Mutating a minibinder against a Rhodobacterales protein phosphatase

Target phosphatase (possibly one domain of the protein): MAVLRVGGGEVSIGPCAGRGGDFAGDLVTLLTGPPDLVLSLTESAEMERVGAAGLPEALAAAGVVWRHVPVRDYGAPEAGWPDAEAAARDVLARGGHVHVHCMAGCGRSGAAVLRLMVASGEAPAAALVRLRSVRPCAVETPAQYEWATTGSVWKR

Starting binder, 91 residues: QNFSPEEKRALRIAAEAYEKNLELIEKKIKSLGKKGEKSLVFVVDLPDGKYIVVFDISEPDYVSFYVKRRGGREAVGPIYISYKELEKYAQ

Folding the sequences together gives this model.
């Protein structure tokens, strides 16, 4: 799990809780702060396969806000992203903590974190270098980079 | 079993979570065989703060659990114990 300052707050990025076979131990680690918001980009079927289907219920029991924007592996967010971005940016603007994950915590999550950095005013190329200095695998495809640095696809 | 004072406190906290949520835990154990329902999270309110208890309920007769103070950095666990032995710490 990697951590960096974004938009006045803190972002953490990592793999899906349970991916290594210890969902309970991963939950304890995740709830250490806890984060103010968990942003999950993992598809529901992926979460089920690693024993993480109970993540929303566990977060609710601990009083942690959850936003789910499922993204196909190697894809970029589509539906639901504007609301999730607004919630994440609100938390960060107040000095709070947003945790972002997908399955591996690399491509989809890296794109989301880069998007939040750019939305907070960071220059795209410098933001990617800084993100990769703490999470080397962040942002796996050109499409993820384009989405993160230009936002939603423009109709013009 | 030679639990430390810290571990004994964690056992008492976990036992309280277990007793207060017995029907839910038993129901979830009976539904084992579905991936993703292996863990339960409870909050226990004590005079010195709130504690998070995370149970792994993968086995029907035994629990593996962690206990941490909400906002704290360190957790106690995993502790492996039968439900029968855990119940003794609630008394």
């Amino acid at each position: 799990m990697a951590v960096l300052r974004v938009g006045g707050g803190e972002v953490s990025i990592g793999p899906c809780a349970g991916r290594g076979g210890d969902f309970a131990g991963d939950l304890v680690t995740l709830l250490t702060g806890p984060p103010d918001l968990v942003l999950s980009l993992t598809e529901s079927a992926e979460m089920e396969r690693v024993g993480a289907a109970g993540l929303p219920e566990a977060l609710a029991a601990a009083g942690v806000v959850w936003r789910h924007v499922p993204v196909r592996d190697y894809g970029a967010p589509e539906a639901g992203w504007p609301d999730a971005e607004a919630a994440a940016r609100d938390v960060l603007a107040r000095g709070g903590h947003v945790h972002v994950h997908c399955m591996a915590g690399c491509g989809r999550s890296g794109a989301a974190v880069l998007r939040l950095m750019v939305a907070s005013g960071e220059a795209p190329a410098a933001a990617l270098v800084r993100l990769r200095s703490v999470r080397p695998c962040a942002v796996e495809t050109p499409a993820q980079y384009e989405w993160a640095t230009t936002g939603s696809v423009w109709k013009r | 079993q030679n639990f430390s004072p810290e571990e004994k406190r964690a056992l008492r906290i976990a036992a309280e979570a277990y007793e207060k949520n017995l029907e839910l835990i038993e129901k979830k154990i009976k539904s084992l065989g579905k991936k993703g329902e292996k863990s339960l999270v409870f909050v226990v309110d004590l005079p010195d703060g709130k504690y998070i208890v995370v149970f792994d309920i993968s086995e029907p007769d035994y629990v593996s659990f962690y206990v941490k103070r909400r906002g704290g950095r360190e957790a106690v666990g995993p502790i492996y114990i039968s439900y029968k032995e855990l119940e003794k710490y609630a008394q």

The site is a largely nonpolar patch on the target, formed by helical residues from Phe23 to Leu31 and from Gly54 to Ala62, with neighbouring loops that include Asp22 and Thr32 to Pro34. The binder meets it mainly with three strands, and binder Lys28, on a helix, forms a salt bridge with target Glu57.

All structures here are computed rather than measured, as is every verdict on whether binding rises, falls or holds. Each step mutates the current lead, the best design so far, and is compared with it.

Step 1. Binder Arg70, in a loop, grazes target Ala62. Is Arg70 to Ala expected to make the binder–target association less stable? Prediction: No, stability is about the same, and the lead is unchanged. Ala70 makes no steady contact, binder Ile52 leaves target Leu31, and binder Tyr66 loses its hydrogen bond to target Asp22. None of these contacts seems essential.

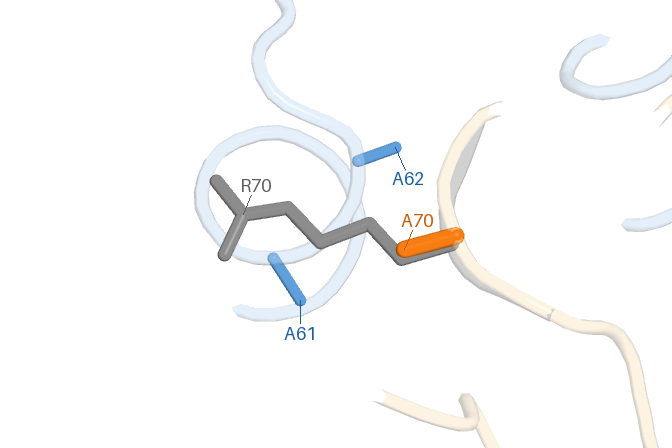
Arg70 to Ala near target Ala61 and Ala62, the old binder overlaid on the new pose, with the old side chain gray, the new one orange and target residues blue. Throughout, dashed lines are the polar contacts of just the one model drawn; a bond that most other predictions lack is treated as absent in the text.

Step 2. Binder Ser39, on strand 1, packs against target Phe23, while Ala75, in a loop, brushes target Val28. With Ser39 to Arg and Ala75 to Arg, is predicted binding tighter or looser than the current lead's? Prediction: Looser, so both are dropped. The variant has no reliable placement on the target. Long, charged side chains may suit these nonpolar neighbours poorly, though either could be responsible.

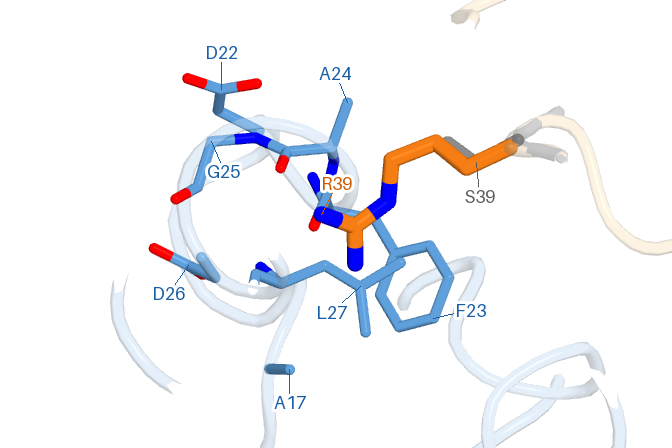
Ser39 to Arg, overlaid on the earlier pose, near target Asp22, Phe23, Ala24 and Leu27.

Step 3. Binder Tyr66, on strand 3, hydrogen-bonds to target Asp22 and lies against Ala24, Gly25 and Val28. Categorise the predicted effect of Tyr66 to Leu: affinity-enhancing, affinity-reducing or affinity-neutral. Prediction: Affinity-reducing, and tyrosine stays. No convincing complex emerges. Since the hydrogen bond proved dispensable in step 1, the likelier loss is the flat ring covering this shallow stretch of helix.

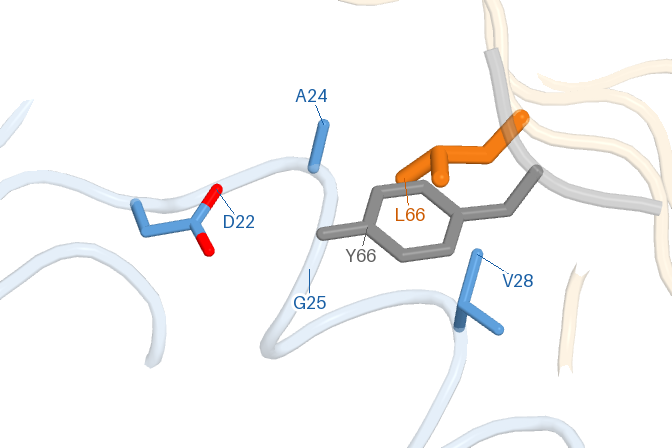
Tyr66 to Leu beside target Asp22, Ala24, Gly25 and Val28.

Step 4. Binder Val54, on strand 2, sits against target Ala24, Leu27 and Val28. Is Val54 to Trp expected to destabilise the association? Prediction: Yes, it becomes less stable, and valine is retained. The binder's position is now uncertain. Tryptophan is probably too bulky for a spot where strand and helix already meet closely.

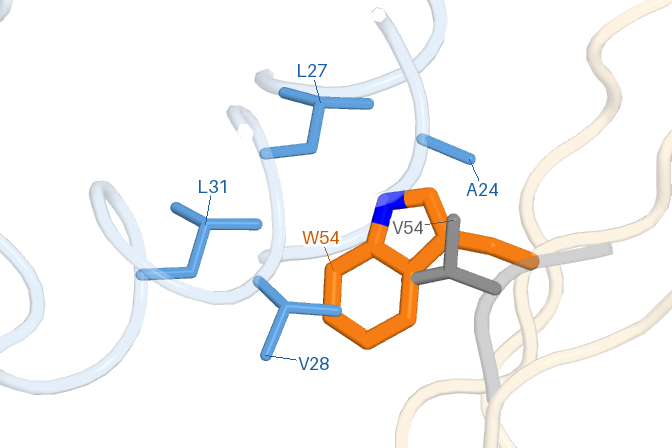
Val54 to Trp beside target Ala24, Leu27, Val28 and Leu31.

Step 5. Binder Val54 and Tyr66 both contact target Ala24 and Val28. Do Val54 to Ile and Tyr66 to Ala together give a tighter or a looser modelled binder? Prediction: Looser, and neither is kept. No trustworthy pose results. Removing the ring could be enough to explain this, given step 3, so isoleucine's own effect is unresolved.

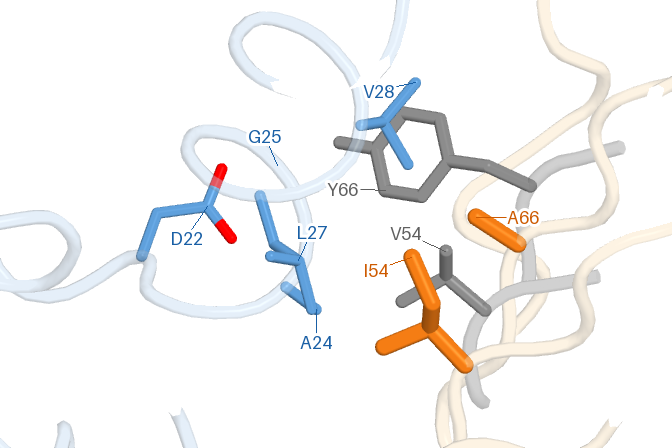
Val54 to Ile and Tyr66 to Ala with target Asp22, Ala24, Gly25, Leu27 and Val28.

Step 6. Binder Gly36, in a loop, makes a backbone hydrogen bond with target Gly54, and Val41, on strand 1, packs against target Ala58 and Ala61. Categorise Gly36 to Leu with Val41 to Met by predicted effect on affinity. Prediction: Affinity-reducing, so the lead stands. The variant does not dock convincingly. Leucine may restrict the loop, or methionine may crowd the target's alanines.

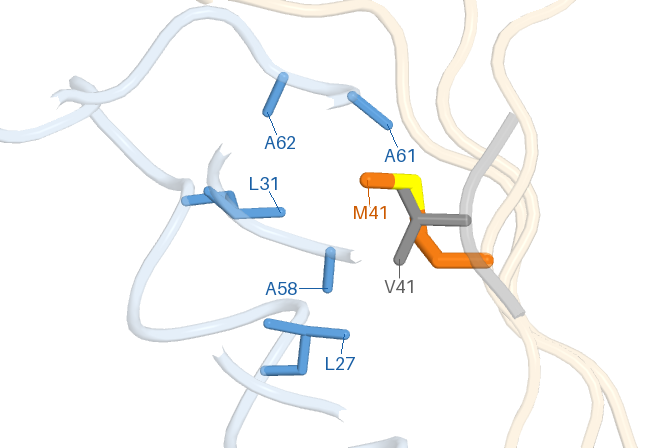
Val41 to Met among target Leu27, Leu31, Ala58, Ala61 and Ala62.

Step 7. In the same loop, binder Lys35 lightly touches target Glu48 and Ala53, and Glu37 has no steady partner. Are Lys35 to Pro and Glu37 to Ser expected to make the association less stable? Prediction: No, it becomes more stable, and this variant is the new lead. Pro35 has no steady contact, and Ser37 skims target Phe23 and Gly54. Binder Lys68 gains a hydrogen bond to target Thr32, while the Lys28 salt bridge disappears. Proline may steady the loop and the smaller serine may fit more easily, but their contributions cannot be separated.

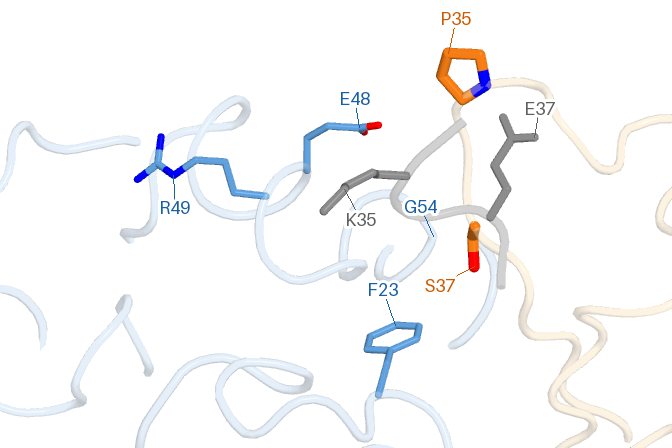
Lys35 to Pro and Glu37 to Ser near target Phe23, Glu48, Arg49 and Gly54.

Step 8. In the current lead, binder Gly36 no longer holds a steady target contact. Is the Gly36 to His variant predicted to bind more tightly or more loosely? Prediction: More loosely, so glycine remains. His36 only grazes target Ala53, although binder Ser37 now packs against target Gly54 and the Lys28 salt bridge returns. These gains do not explain the result. The loop may need glycine's backbone freedom, which would also fit step 6.

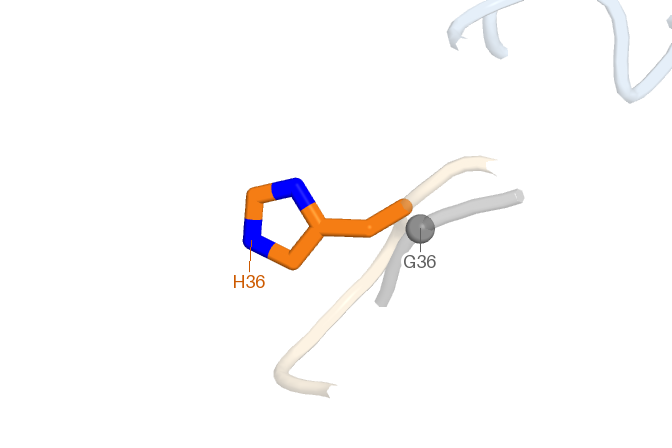
Gly36 to His, with no target residue close enough to be drawn.

Step 9. Binder Val43, on strand 1, brushes target Ala61 and Ala62, and Ala75 now rests against target Val28. How would you categorise the predicted effect of Val43 to Ala with Ala75 to Gln? Prediction: Strongly affinity-reducing, and both are discarded. No dependable pose is found. One mutation trims nonpolar surface and the other puts a larger polar group beside a valine, and either might weaken packing.

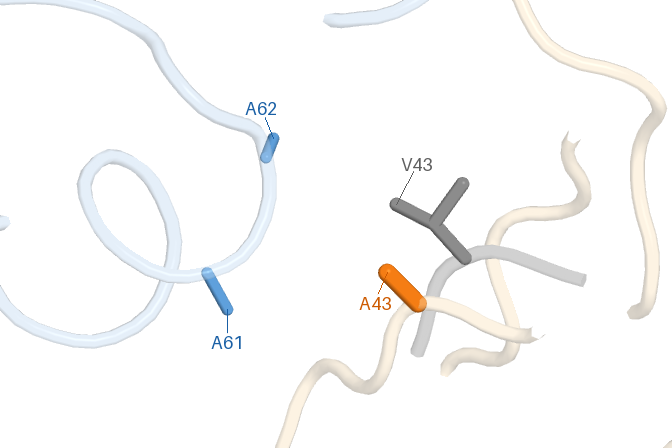
Val43 to Ala opposite target Ala61 and Ala62.

Step 10. Binder Ser39 packs against target Phe23, whereas Ser58, in a loop, has no steady contact. Are Ser39 to Val and Ser58 to Lys expected to destabilise the association? Prediction: No, it becomes much more stable, and both enter the lead. Val39 contacts target Phe23 and Ala24, while Lys58 still has no steady partner. Binder Val54 leaves target Leu27, and Tyr66 and Lys68 lose their hydrogen bonds to the target. A compact, nonpolar, strand-favoring valine is a plausible source of the gain, but it is not tested alone.

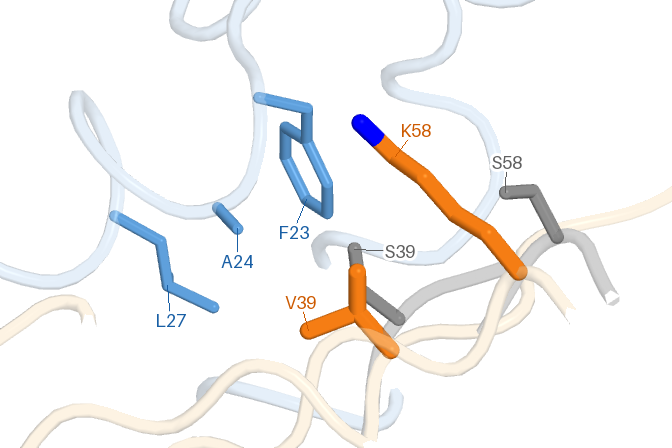
Ser39 to Val and Ser58 to Lys, with target Phe23, Ala24 and Leu27.

Step 11. Binder Val41 lies against target Ala58 and Ala61, and Lys68, on strand 3, just reaches target Val28, Leu31 and Thr32. Do Val41 to Phe and Lys68 to Arg give tighter or looser predicted binding? Prediction: Much looser, and the lead is unchanged. The binder cannot be placed reliably. A ring at 41 may hold the strand off the target helix, as methionine might have in step 6, though this pair alone cannot show that.

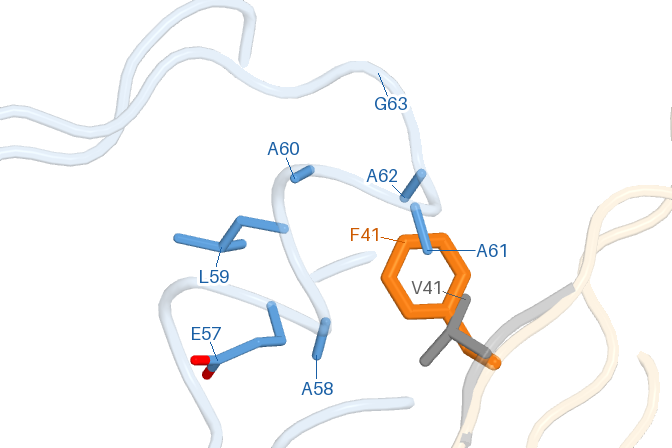
Val41 to Phe, overlaid on the earlier pose, against target Glu57 through Gly63.

Step 12. Binder Asp56, on strand 2, packs against target Ala24 and sits near the like-charged target Asp22, while Ala75 lightly touches target Val28. Categorise the predicted effect of Asp56 to Arg with Ala75 to Val. Prediction: Strongly affinity-reducing, so neither carries forward. There is no credible pose. Reversing the charge looks attractive on paper, but arginine may be too long, or valine too wide at 75.

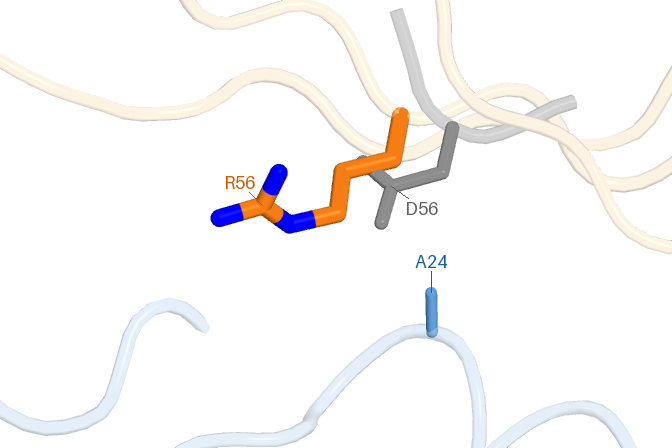
Asp56 to Arg beside target Ala24.

Step 13. Binder Lys68 is in light contact with target Val28, Leu31 and Thr32. Is Lys68 to Arg, on its own, expected to make the association less stable? Prediction: No, stability is about the same, and the lead keeps lysine. Arg68 packs against target Val28 and Thr32 and hydrogen-bonds to the latter. The binder also regains the Lys28 salt bridge, the Tyr66 hydrogen bond and the contact of Val54 with target Leu27, apparently for little net benefit. This points to Phe41 as the main problem in step 11.

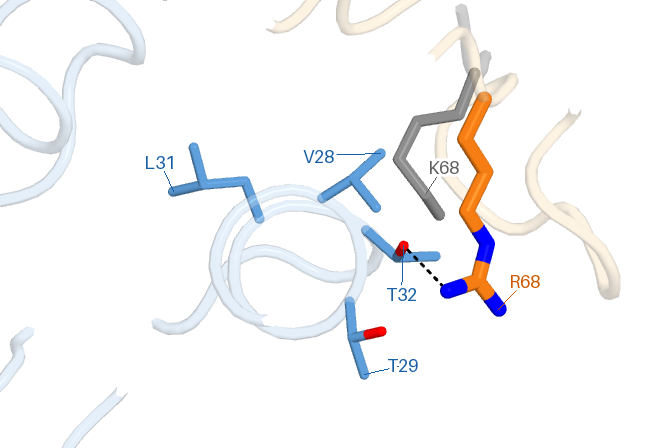
Lys68 to Arg beside target Val28, Thr29, Leu31 and Thr32.

Step 14. Binder Lys68 still only skims target Val28, Leu31 and Thr32. Is the Lys68 to Phe variant a tighter or a looser modelled binder? Prediction: Tighter, and it becomes the current lead. Phe68 packs against those same residues. Binder Val43 settles on target Ala61, Arg70 moves from target Pro34 to Ala62, and Gly72 forms a backbone hydrogen bond with target Gly33. Binder Ile52 and Tyr66 give up target Leu31 and Gly25, respectively. An uncharged ring probably covers this mostly nonpolar surface better than lysine or arginine.

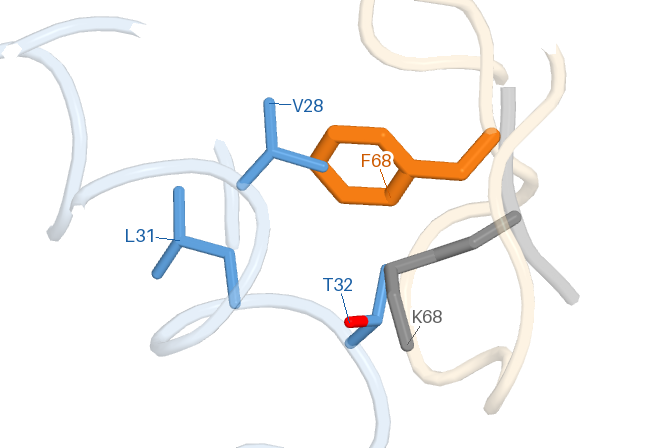
Lys68 to Phe beside target Val28, Leu31 and Thr32.

Step 15. Binder Asp56 remains against target Ala24 and close to Asp22, and Gly71, in a loop, grazes target Pro34. Categorise Asp56 to Ser with Gly71 to Trp by predicted effect on affinity. Prediction: Strongly affinity-reducing, and both are set aside. No reliable complex forms in the model. Tryptophan may distort the loop, or aspartate may have a role that serine cannot fill.

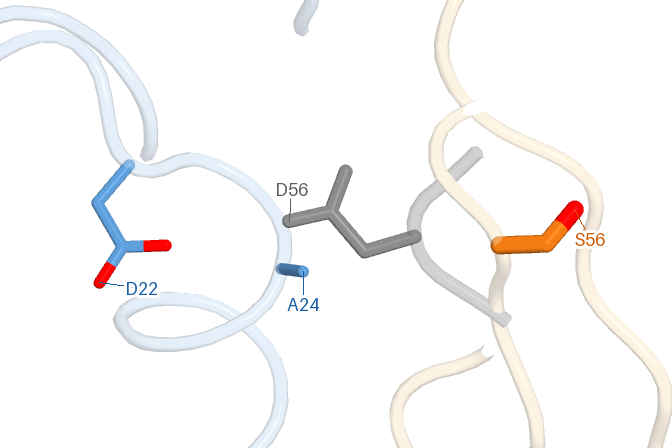
Asp56 to Ser, overlaid on the earlier pose, near target Asp22 and Ala24.

Step 16. Binder Asp56 has the same target neighbours, Asp22 and Ala24, and Glu74, in a loop, brushes target Thr32. Are Asp56 to Gly and Glu74 to Asp expected to destabilise the association? Prediction: Yes, greatly, so the lead stands. The pose is again unresolved. Glycine removes the packing side chain and may loosen the strand. Every replacement of Asp56 has fared badly, suggesting that it matters despite its charge, though each came with another mutation.

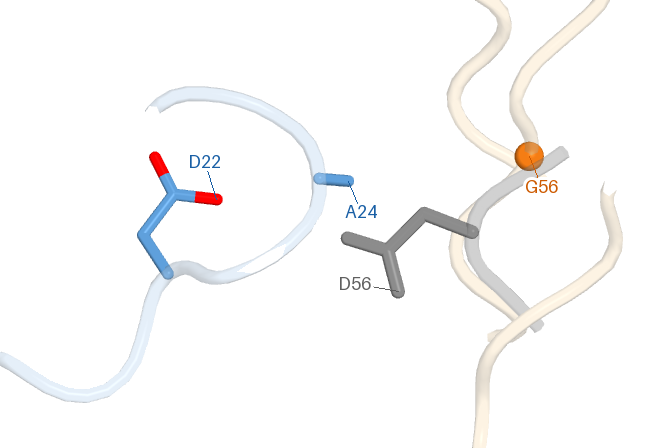
Asp56 to Gly, overlaid on the earlier pose, near target Asp22 and Ala24.

Step 17. Binder Ser37 skims target Phe23, Gly51, Ala53 and Gly54, and Arg70 packs against target Ala62. Do Ser37 to Gln and Arg70 to Pro tighten or loosen predicted binding? Prediction: They loosen it, and neither is adopted. Gln37 packs against target Phe23 and hydrogen-bonds to its backbone, while Pro70 meets target Pro34. The pose shifts: binder Gly71 makes backbone hydrogen bonds with target Thr32 and Gly33, Gly72 loses its bond, and Val43 and Tyr66 leave target Ala61 and Ala24, respectively. The new bonds may not repay the lost strand packing.

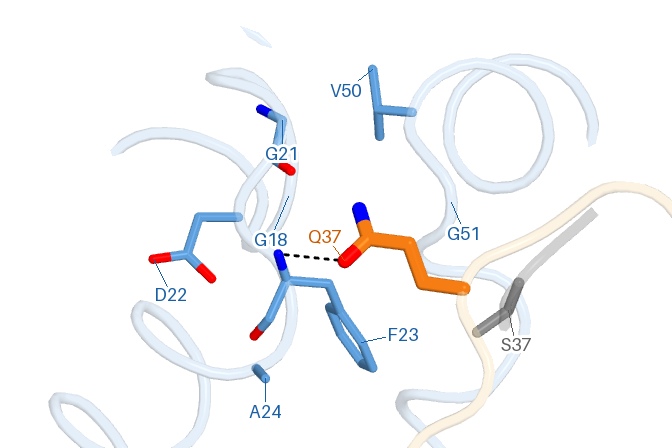
Ser37 to Gln near target Asp22, Phe23, Ala24 and Gly51.

Step 18. Binder Val54 rests on target Val28, and Gly72, in a loop, hydrogen-bonds backbone to backbone with target Gly33. Categorise the predicted effect of Val54 to Ile with Gly72 to Leu. Prediction: Affinity-reducing, and the lead is retained. Ile54 reaches target Leu27 as well as Val28, but Leu72 loses the hydrogen bond and only grazes target Thr32. Binder Val41 gains target Leu31 and Arg70 trades target Ala62 for Pro34, while Val39 and Val43 leave target Ala24 and Ala61, respectively. Added bulk at either position may unseat neighbouring contacts.

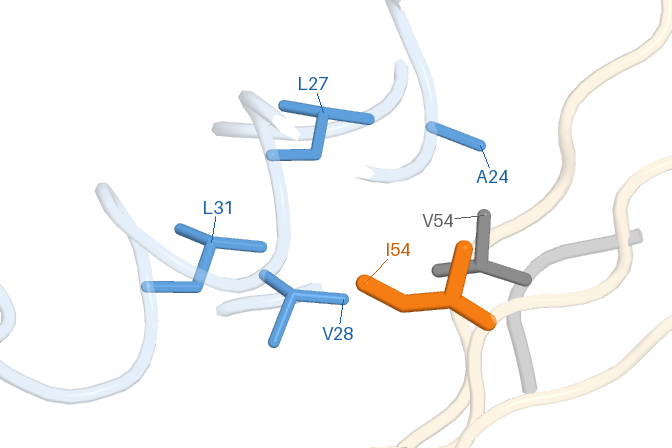
Val54 to Ile beside target Ala24, Leu27, Val28 and Leu31.

The best design overall comes from step 14 and carries Lys35 to Pro, Glu37 to Ser, Ser39 to Val, Ser58 to Lys and Lys68 to Phe. It is predicted to bind far better than the start, with a confidently modelled interface.

Final binder: QNFSPEEKRALRIAAEAYEKNLELIEKKIKSLGKPGSKVLVFVVDLPDGKYIVVFDIKEPDYVSFYVFRRGGREAVGPIYISYKELEKYAQ

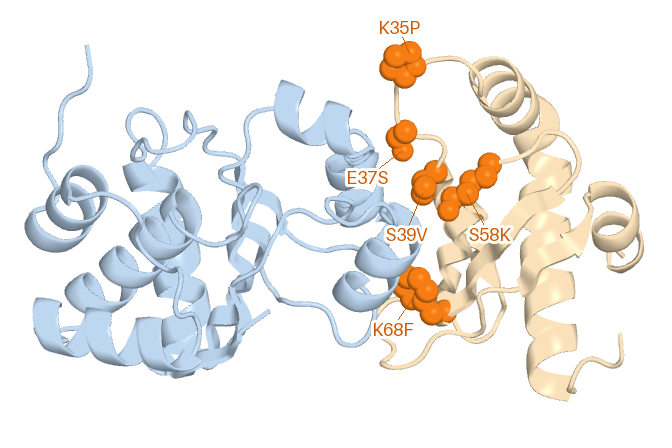
The whole final complex, with the target pale blue, the binder pale orange and side chains that differ from the start as orange spheres.

For this target, the predictions favor compact nonpolar side chains on the first two binder strands: Val39 against target Phe23 and Ala24, Val41 against Ala58 and Ala61, Val43 against Ala61, and Val54 against Val28. On the third strand they favor aromatic rings, with binder Tyr66 over target Ala24 and Val28, and Phe68 over Val28, Leu31 and Thr32. Binder Arg70 touches target Ala62 in the final model, though alanine did about as well in the starting design.

The predictions also favor keeping binder Gly36 and, on evidence from paired mutations only, Asp56, a small Ala75, and the glycines at 71 and 72, where Gly72 bonds to the backbone of target Gly33. They argue against bulky residues at binder positions 41 and 54, against removing the ring at 66, and against treating an extra salt bridge or hydrogen bond as a gain in itself.